# Editing a minibinder against a fungal double-psi barrel

The starting design was a 76-residue minibinder aimed at an RlpA-like double-psi beta-barrel domain-containing protein from *Elaphomyces granulatus*. All structures and binding effects here were computed, not measured.

Target: MLFGKTLVALATVFGLSAAAAHNNGRGTIYFQAGVTGSCGKTEPDSAVIAAISNTFMKGQANSQYCGRKIKVTNVGSNSGAKGKGKTLIVPVEDTCPICGENDIYFSLGAWNKLTDNSAPATIIIDWDFV

Starting design: MNKRERKFYNAARNMAKELAGIFNLDMDDLELELIGTRKYSRTYRAAFPNRGITFIVHVAEMAPGKFQVTMAHYAN

Computed backbone of the complex, before any changes:
């Protein structure tokens, strides 16, 4: 009898879900405050956008990463943000010059979607370019 | 505080007021402190200690007499 036993167990035990390429990053909220971002767009804070580190953006206006989509997973929070397990696909539209490699600044719009409208805090994130 | 420093400070305070509106924070709880100085920019800490919430606010003089917040972000 082969029904159901090995497939379910293997999927749950051996990590058939792929690990994200960028792990254990710090996500938090930022505000462009009406200034044009490094990708050349001026967005309201309600827009759903992300700013990523200079590891990728390299201080360039109109970086090759501008407009690239990332899939972000909220892995949890040590500072009380909600939304653990939520995912969001969001475009890179700005640079976070003080971020470490895997850290992301989220617009208010993106933060609200990832955290169920949590108050300001930090989240742990795993993410990939998609 | 000279007039130029006051303009930097007022821009940061106006941003703190906007953030307080968004997150329902009390402006009477605001502690606004200059923490960084560069030739054409200032960095402020905008803390709301009763809520345990702190922001960093960056202000730049983009042209003579034109003071603008260029970024704000949560700080833990």
């Amino acid at each position: 009898m082969l029904f159901g036993k090995t497939l379910v167990a293997l999927a749950t035990v051996f990590g058939l879900s792929a690990a994200a390429a960028h792990n254990n990053g710090r996500g938090t909220i930022y505000f462009q405050a009406g200034v044009t971002g490094s990708c050349g767009k001026t967005e309201p804070d309600s827009a759903v956008i992300a700013a990523i580190s200079n590891t990728f953006m390299k201080g360039q206006a109109n970086s090759q990463y501008c407009g690239r989509k990332i899939k972000v997973t909220n892995v949890g929070s040590n500072s009380g943000a909600k939304g653990k397990g939520k995912t969001l696909i969001v475009p890179v539209e700005d640079t976070c010059p003080i971020c470490g490699e895997n850290d992301i600044y989220f617009s208010l719009g993106a933060w609200n979607k990832l955290t169920d409208n949590s108050a300001p805090a930090t989240i742990i994130i795993d993410w990939d370019f998609v | 505080m000279n007039k130029r420093e006051r303009k930097f400070y007022n821009a940061a305070r106006n941003m703190a007021k906007e953030l307080a509106g968004i997150f329902n924070l009390d402006m009477d709880d605001l502690e606004l402190e200059l923490i960084g100085t560069r030739k054409y920019s200032r960095t402020y800490r905008a803390a709301f200690p009763n809520r345990g919430i702190t922001f960093i606010v960056h202000v730049a003089e983009m042209a003579p007499g034109k003071f603008q917040v260029t970024m704000a972000h949560y700080a833990n």

The binder's fourth strand ran alongside a target strand, with A72 and Y74 making backbone hydrogen bonds to target F31 and I29. Its first helix and third strand covered a hydrophobic patch formed by target I29, F31, L108 and P120. Each trial edited the binder and was compared with the best design so far, called the reference.

## Trial 1: F55Y/V69I

Binding-wise, F55Y/V69I was predicted to be severely impaired. On the third strand, Y55 kept phenylalanine's contact with target P120 and added F31, while I69 on the fourth strand met target A33 as valine had. This pair alone could not show which edit was responsible.

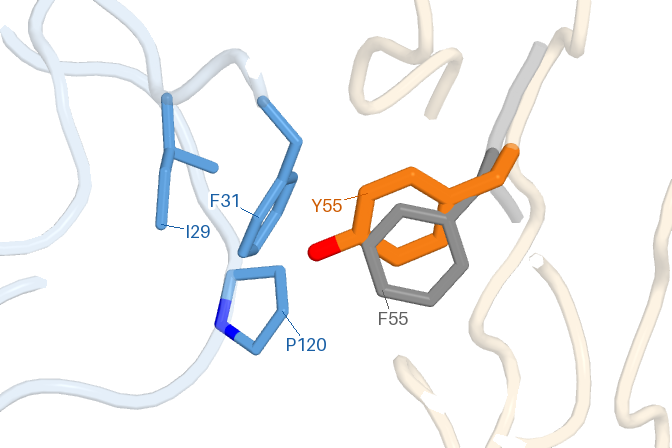
F55Y near target I29, F31 and P120, with the old side chain gray, the new one orange and target residues blue. Each close-up shows one of several predicted models, with close polar atoms joined by dashes; the text counts only contacts that most of the models share.

## Trial 2: F55Y

The model suggested that F55Y alone greatly hindered recognition of the target. Y55 again touched target F31 and P120, and binder I22 also reached F31. The added contacts did not explain the loss, but a hydroxyl may be costly to bury in such greasy surroundings.

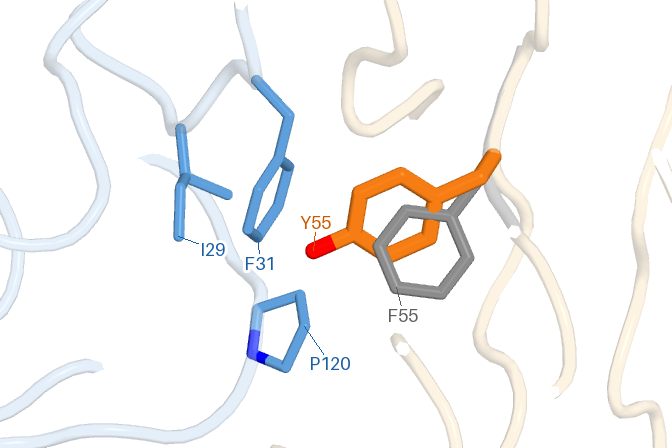
F55Y beside target I29, F31 and P120.

## Trial 3: Q68I

With Q68I, the predicted grip was about as strong as the reference's. Glutamine on the fourth strand had rested against target V35, whereas isoleucine only grazed it, suggesting that this contact mattered little.

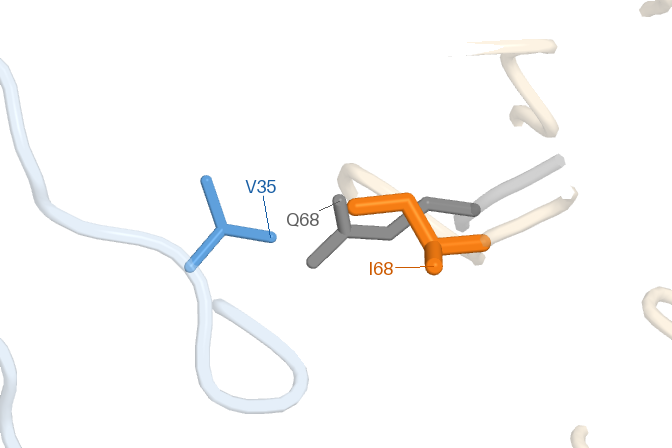
Q68I beside target V35.

## Trial 4: Y74R

Y74R sharply reduced predicted binding. Tyrosine had lain against the target's P120, A121 and T122 loop, but the variant could not be placed reliably on the target. A flexible, charged chain was probably a poor substitute for a flat ring against proline.

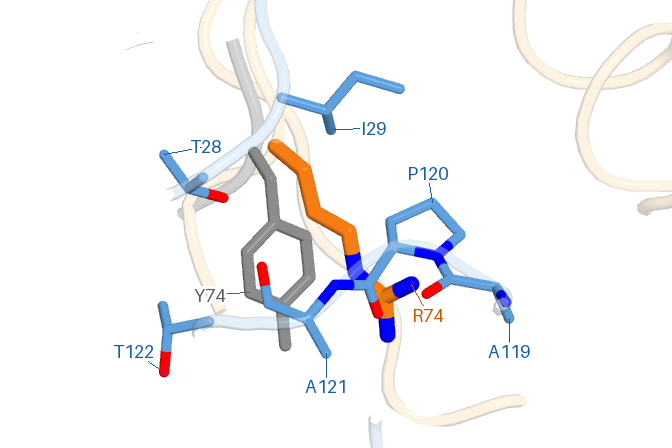
Y74R laid onto the earlier design's pose, near target I29, P120, A121 and T122.

## Trial 5: M15L/H73W

M15L/H73W left the modelled hold neither tighter nor looser. In the first helix, L15 lost methionine's contact with target F31 and only brushed A33. On the fourth strand, W73 kept histidine's contacts with target Y30 and Y105, hydrogen bond included, and added I98. A loss and a gain may have cancelled.

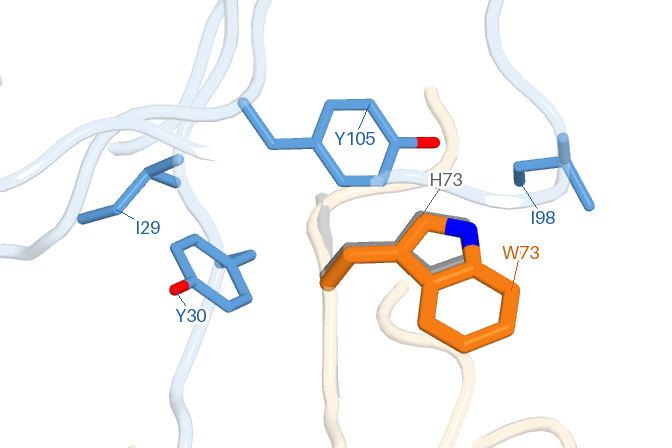
H73W among target I29, Y30, I98 and Y105.

## Trial 6: E18Y

With E18Y, predicted binding strength grew. The glutamate in the first helix had made no lasting target contact, whereas tyrosine leaned against target D45 and hydrogen-bonded to it. Replacing a negative charge near an aspartate with a hydrogen-bond donor plausibly helped. This variant became the reference.

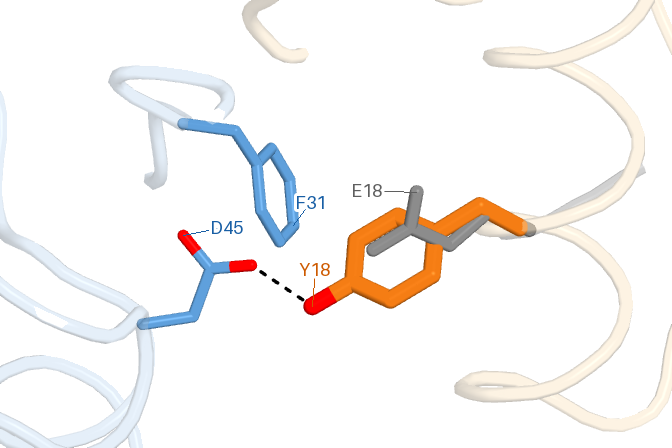
E18Y near target F31 and D45.

## Trial 7: L19M

Predicted binding was essentially unchanged by L19M. Methionine covered target F31 from the first helix as leucine had, so either hydrophobic chain seemed adequate. Added contacts from binder Y18 to target F31 and binder Y74 to target T28 brought no clear benefit.

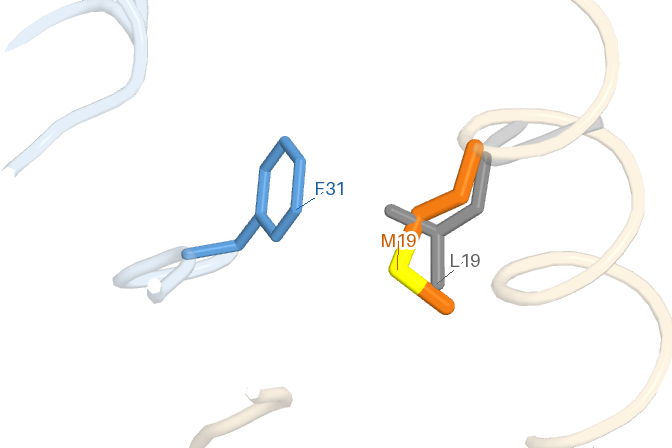
L19M beside target F31.

## Trial 8: V69Y

The model indicated that V69Y hindered recognition. Tyrosine met target A33 as valine had, and binder I22 and F55 gained contact with target F31. Nothing in these contacts explained the decline, though the ring may have been too bulky here.

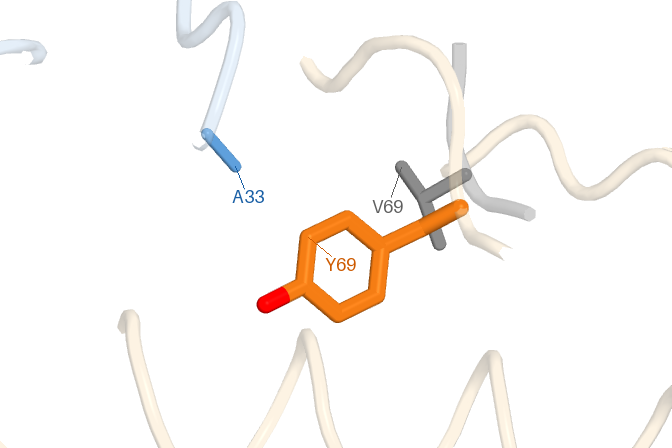
V69Y beside target A33.

## Trial 9: I22Y/Q68T

The I22Y/Q68T variant was expected to bind far more weakly than the reference. In the first helix, Y22 kept isoleucine's contact with target L108 and hydrogen-bonded to N112, while T68 hardly reached target V35. Binder F23 lost target I29 and L108, and binder Y18 no longer leaned on D45. Since Q68I had been tolerated, crowding by Y22 was the likelier cause, though it was not tested alone.

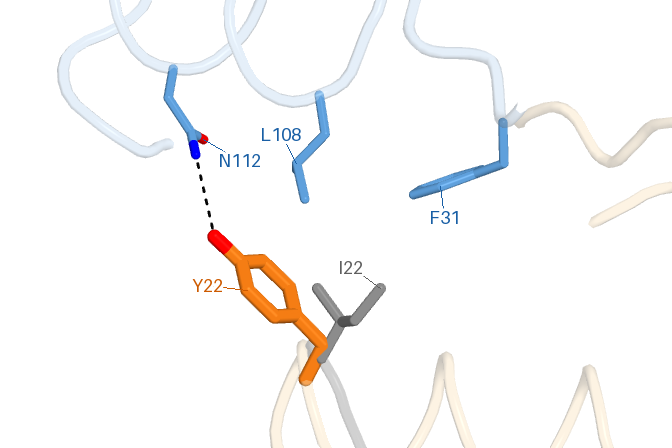
I22Y near target F31, L108 and N112.

## Trial 10: Y18E/V69A

Y18E/V69A reduced predicted binding. Restoring glutamate removed the interaction with target D45, and alanine, shorter than valine, only skimmed target A33 and V35. Undoing E18Y could account for the decline, leaving alanine's share uncertain.

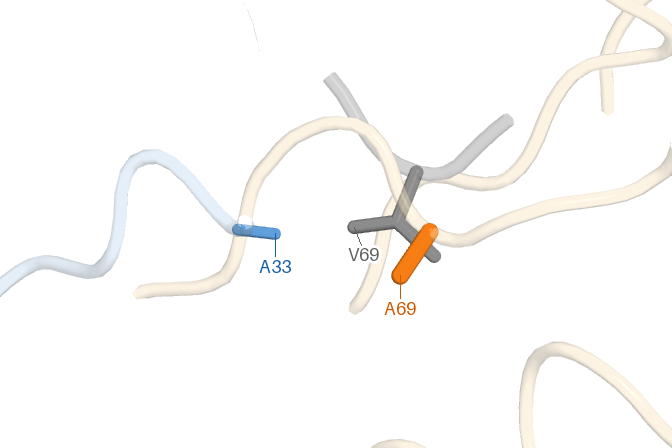
V69A beside target A33.

## Trial 11: Y74V

Y74V loosened the modelled hold. Valine preserved the backbone pairing with target I29 and the P120 contact, touched T28, and gained a backbone hydrogen bond to R26. It lost target A121 and T122, however, suggesting that it was too small to cover the loop.

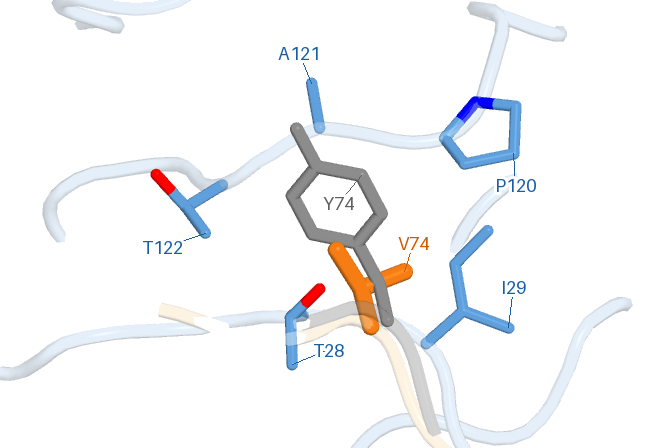
Y74V near target T28, I29, P120, A121 and T122.

## Trial 12: A72I

With A72I, predicted binding strength fell. Isoleucine retained alanine's backbone bond and contact with target F31, but binder M15 lost touch with that ring. The branched side chain may have crowded its neighbors.

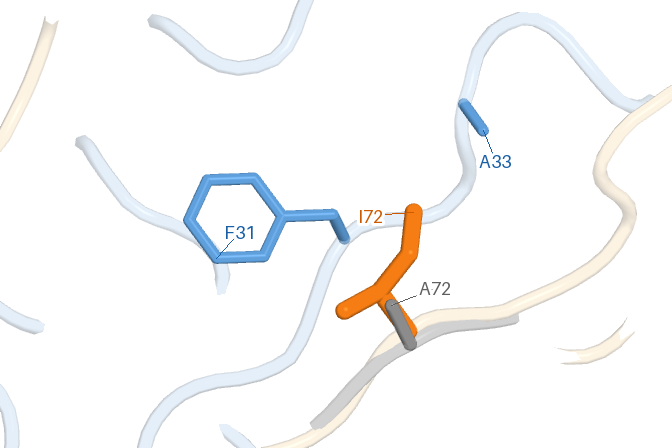
A72I near target F31 and A33.

## Trial 13: M71Y/Y74R

Binding of M71Y/Y74R was predicted to be badly impaired. On the fourth strand, Y71 gave up methionine's contact with target Y30 and scarcely met F31. R74 kept the I29 pairing, touched target P120 and A121, and hydrogen-bonded to T122 and the P120 backbone, while binder F23 lost target I29. Y74R had already been damaging alone, so Y71's effect remained unclear.

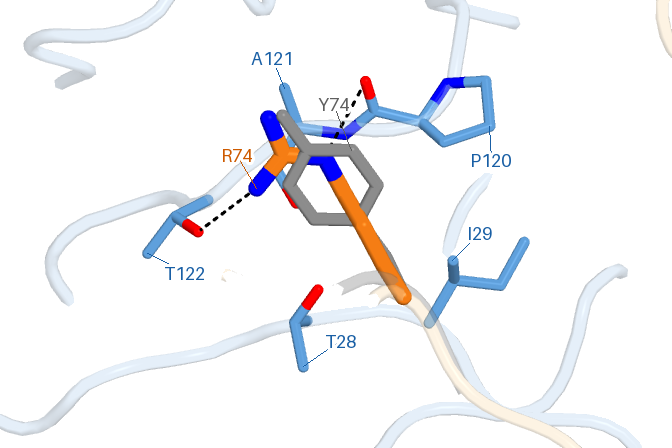
Y74R among target T28, I29, P120, A121 and T122.

## Trial 14: Y74F

The model suggested that Y74F left recognition much as it was. Phenylalanine reproduced tyrosine's backbone pairing with target I29 and its coverage of P120, A121 and T122. Alongside the valine and arginine results, this implied that the ring mattered and the hydroxyl was dispensable.

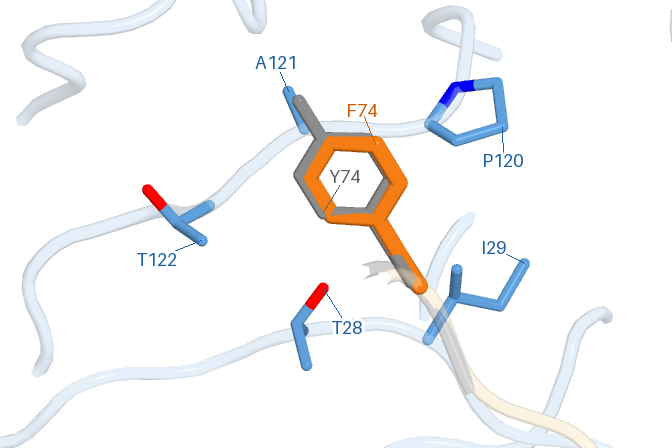
Y74F against target T28, I29, P120, A121 and T122.

## Trial 15: L19K/V69A

With L19K/V69A, the predicted grip was much weaker than the reference's. Leucine had covered target F31 and valine A33, but the variant had no dependable placement. Putting a charge on the hydrophobic patch was a plausible cause, although V69A may have contributed.

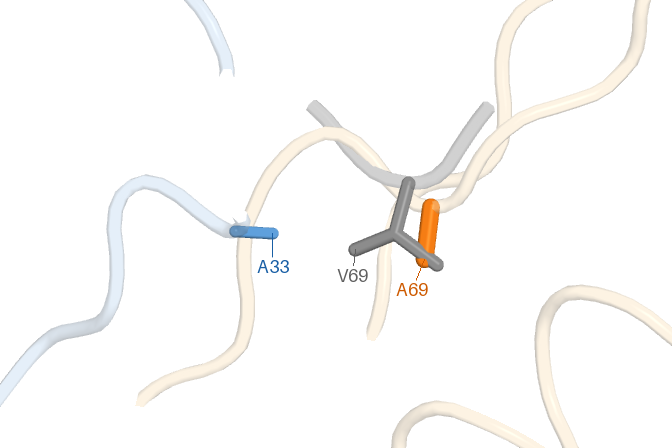
V69A laid onto the earlier design's pose, beside target A33.

## Trial 16: M15F/M71R

M15F/M71R improved predicted binding. F15 met target F31 and A33 as methionine had, now with an aromatic ring. R71 stayed against target Y30 while adding a salt bridge to D94 and a hydrogen bond to the T95 backbone, a natural fit for arginine's long stem and charged tip.

Binder H73 lost its hydrogen bond to target Y105, and binder Y18 kept only its hydrogen bond to D45. Neither edit was tested alone, so the credit belonged to the pair, which was carried into the new reference.

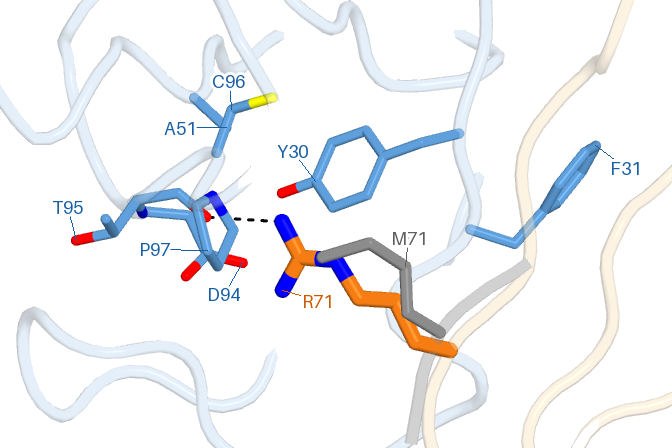
M71R near target Y30, D94 and T95.

## Trial 17: R71L/A72I

R71L/A72I made the modelled hold much looser. Leucine lost the bonds to target D94 and T95 and made only glancing contact with Y30. I72 kept alanine's interactions with target F31, but binder F23 lost target I29. A72I had hurt alone, and removing arginine's polar bonds probably added to the cost.

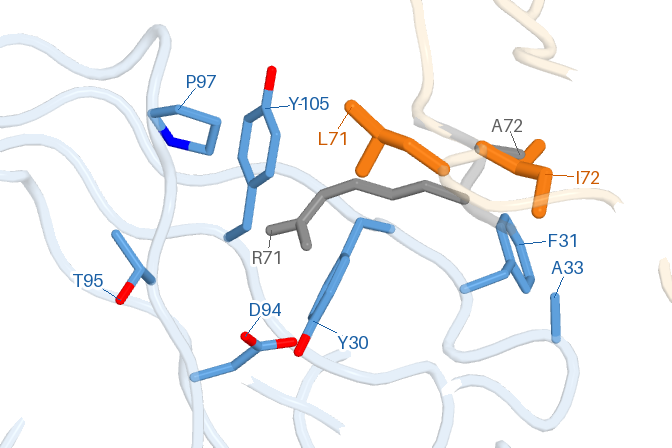
R71L/A72I near target Y30, F31, D94 and T95.

## Trial 18: F23I/T70M

With F23I/T70M, predicted binding strength dropped steeply. From the first helix, F23 had spanned target I29, F31, L108 and P120, whereas isoleucine reached only P120. Binder A72 also lost its packing against target F31. On the fourth strand, M70 touched target V35 as threonine had, making the missing ring the likelier, though unisolated, cause.

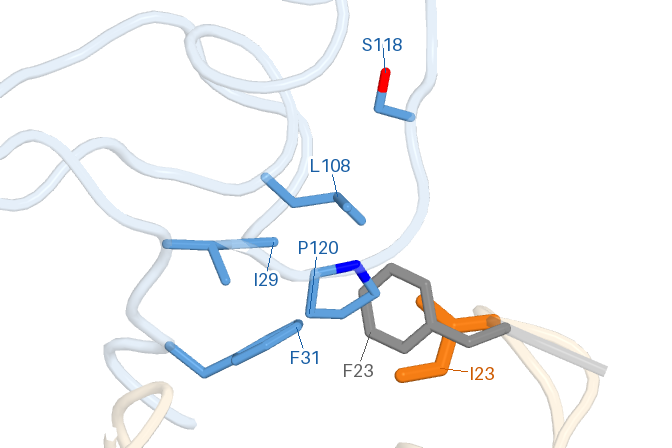
F23I near target I29, F31, L108 and P120.

## Trial 19: Y18S

Binding-wise, Y18S was predicted to be about unchanged, even though serine lost the hydrogen bond to target D45 and made no stable contact. That bond was apparently dispensable in this background, and the earlier gain from E18Y may have come partly from removing glutamate's charge. The reference kept tyrosine.

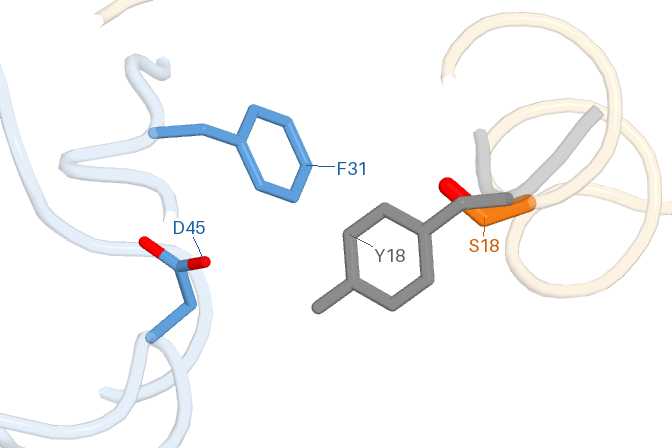
Y18S near target F31 and D45.

## The final design

The best design came from trial 16 and carried M15F/E18Y/M71R. It was predicted to bind far better than the start, with a confidently modelled interface.

Final design: MNKRERKFYNAARNFAKYLAGIFNLDMDDLELELIGTRKYSRTYRAAFPNRGITFIVHVAEMAPGKFQVTRAHYAN

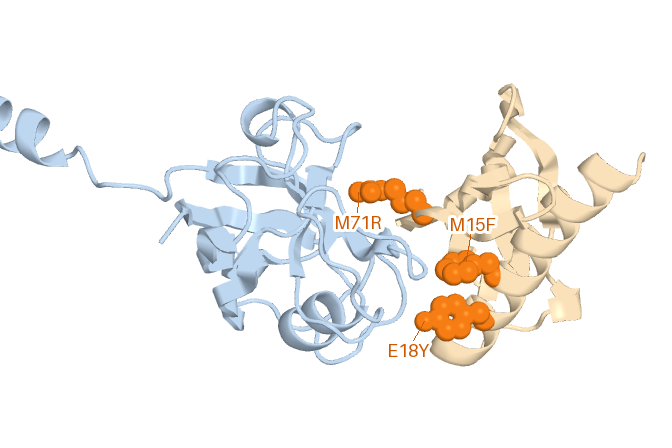
The whole final complex, with the target pale blue, the binder pale orange and the M15F/E18Y/M71R side chains as orange spheres.

## What this target wants

The predictions favored a binder strand paired with target I29 and F31, backed by hydrophobic cover for the neighboring patch. That meant keeping phenylalanine at binder positions 23 and 55, leucine or methionine at 19, isoleucine at 22, valine at 69 and a small alanine at 72. Position 74 did best with an aromatic ring against the target's P120 loop.

Around that core, the models favored an uncharged residue at binder position 18, near target D45, and the combination of F15 beside target F31 with R71 reaching target D94.

They disfavored tyrosine at binder positions 55 and 69, isoleucine at 72, and valine or arginine at 74. Lysine at 19, tyrosine at 22 and isoleucine at 23 also looked risky, though each was seen only alongside another edit. Extra hydrogen bonds did not rescue predicted binding when the hydrophobic fit was disturbed.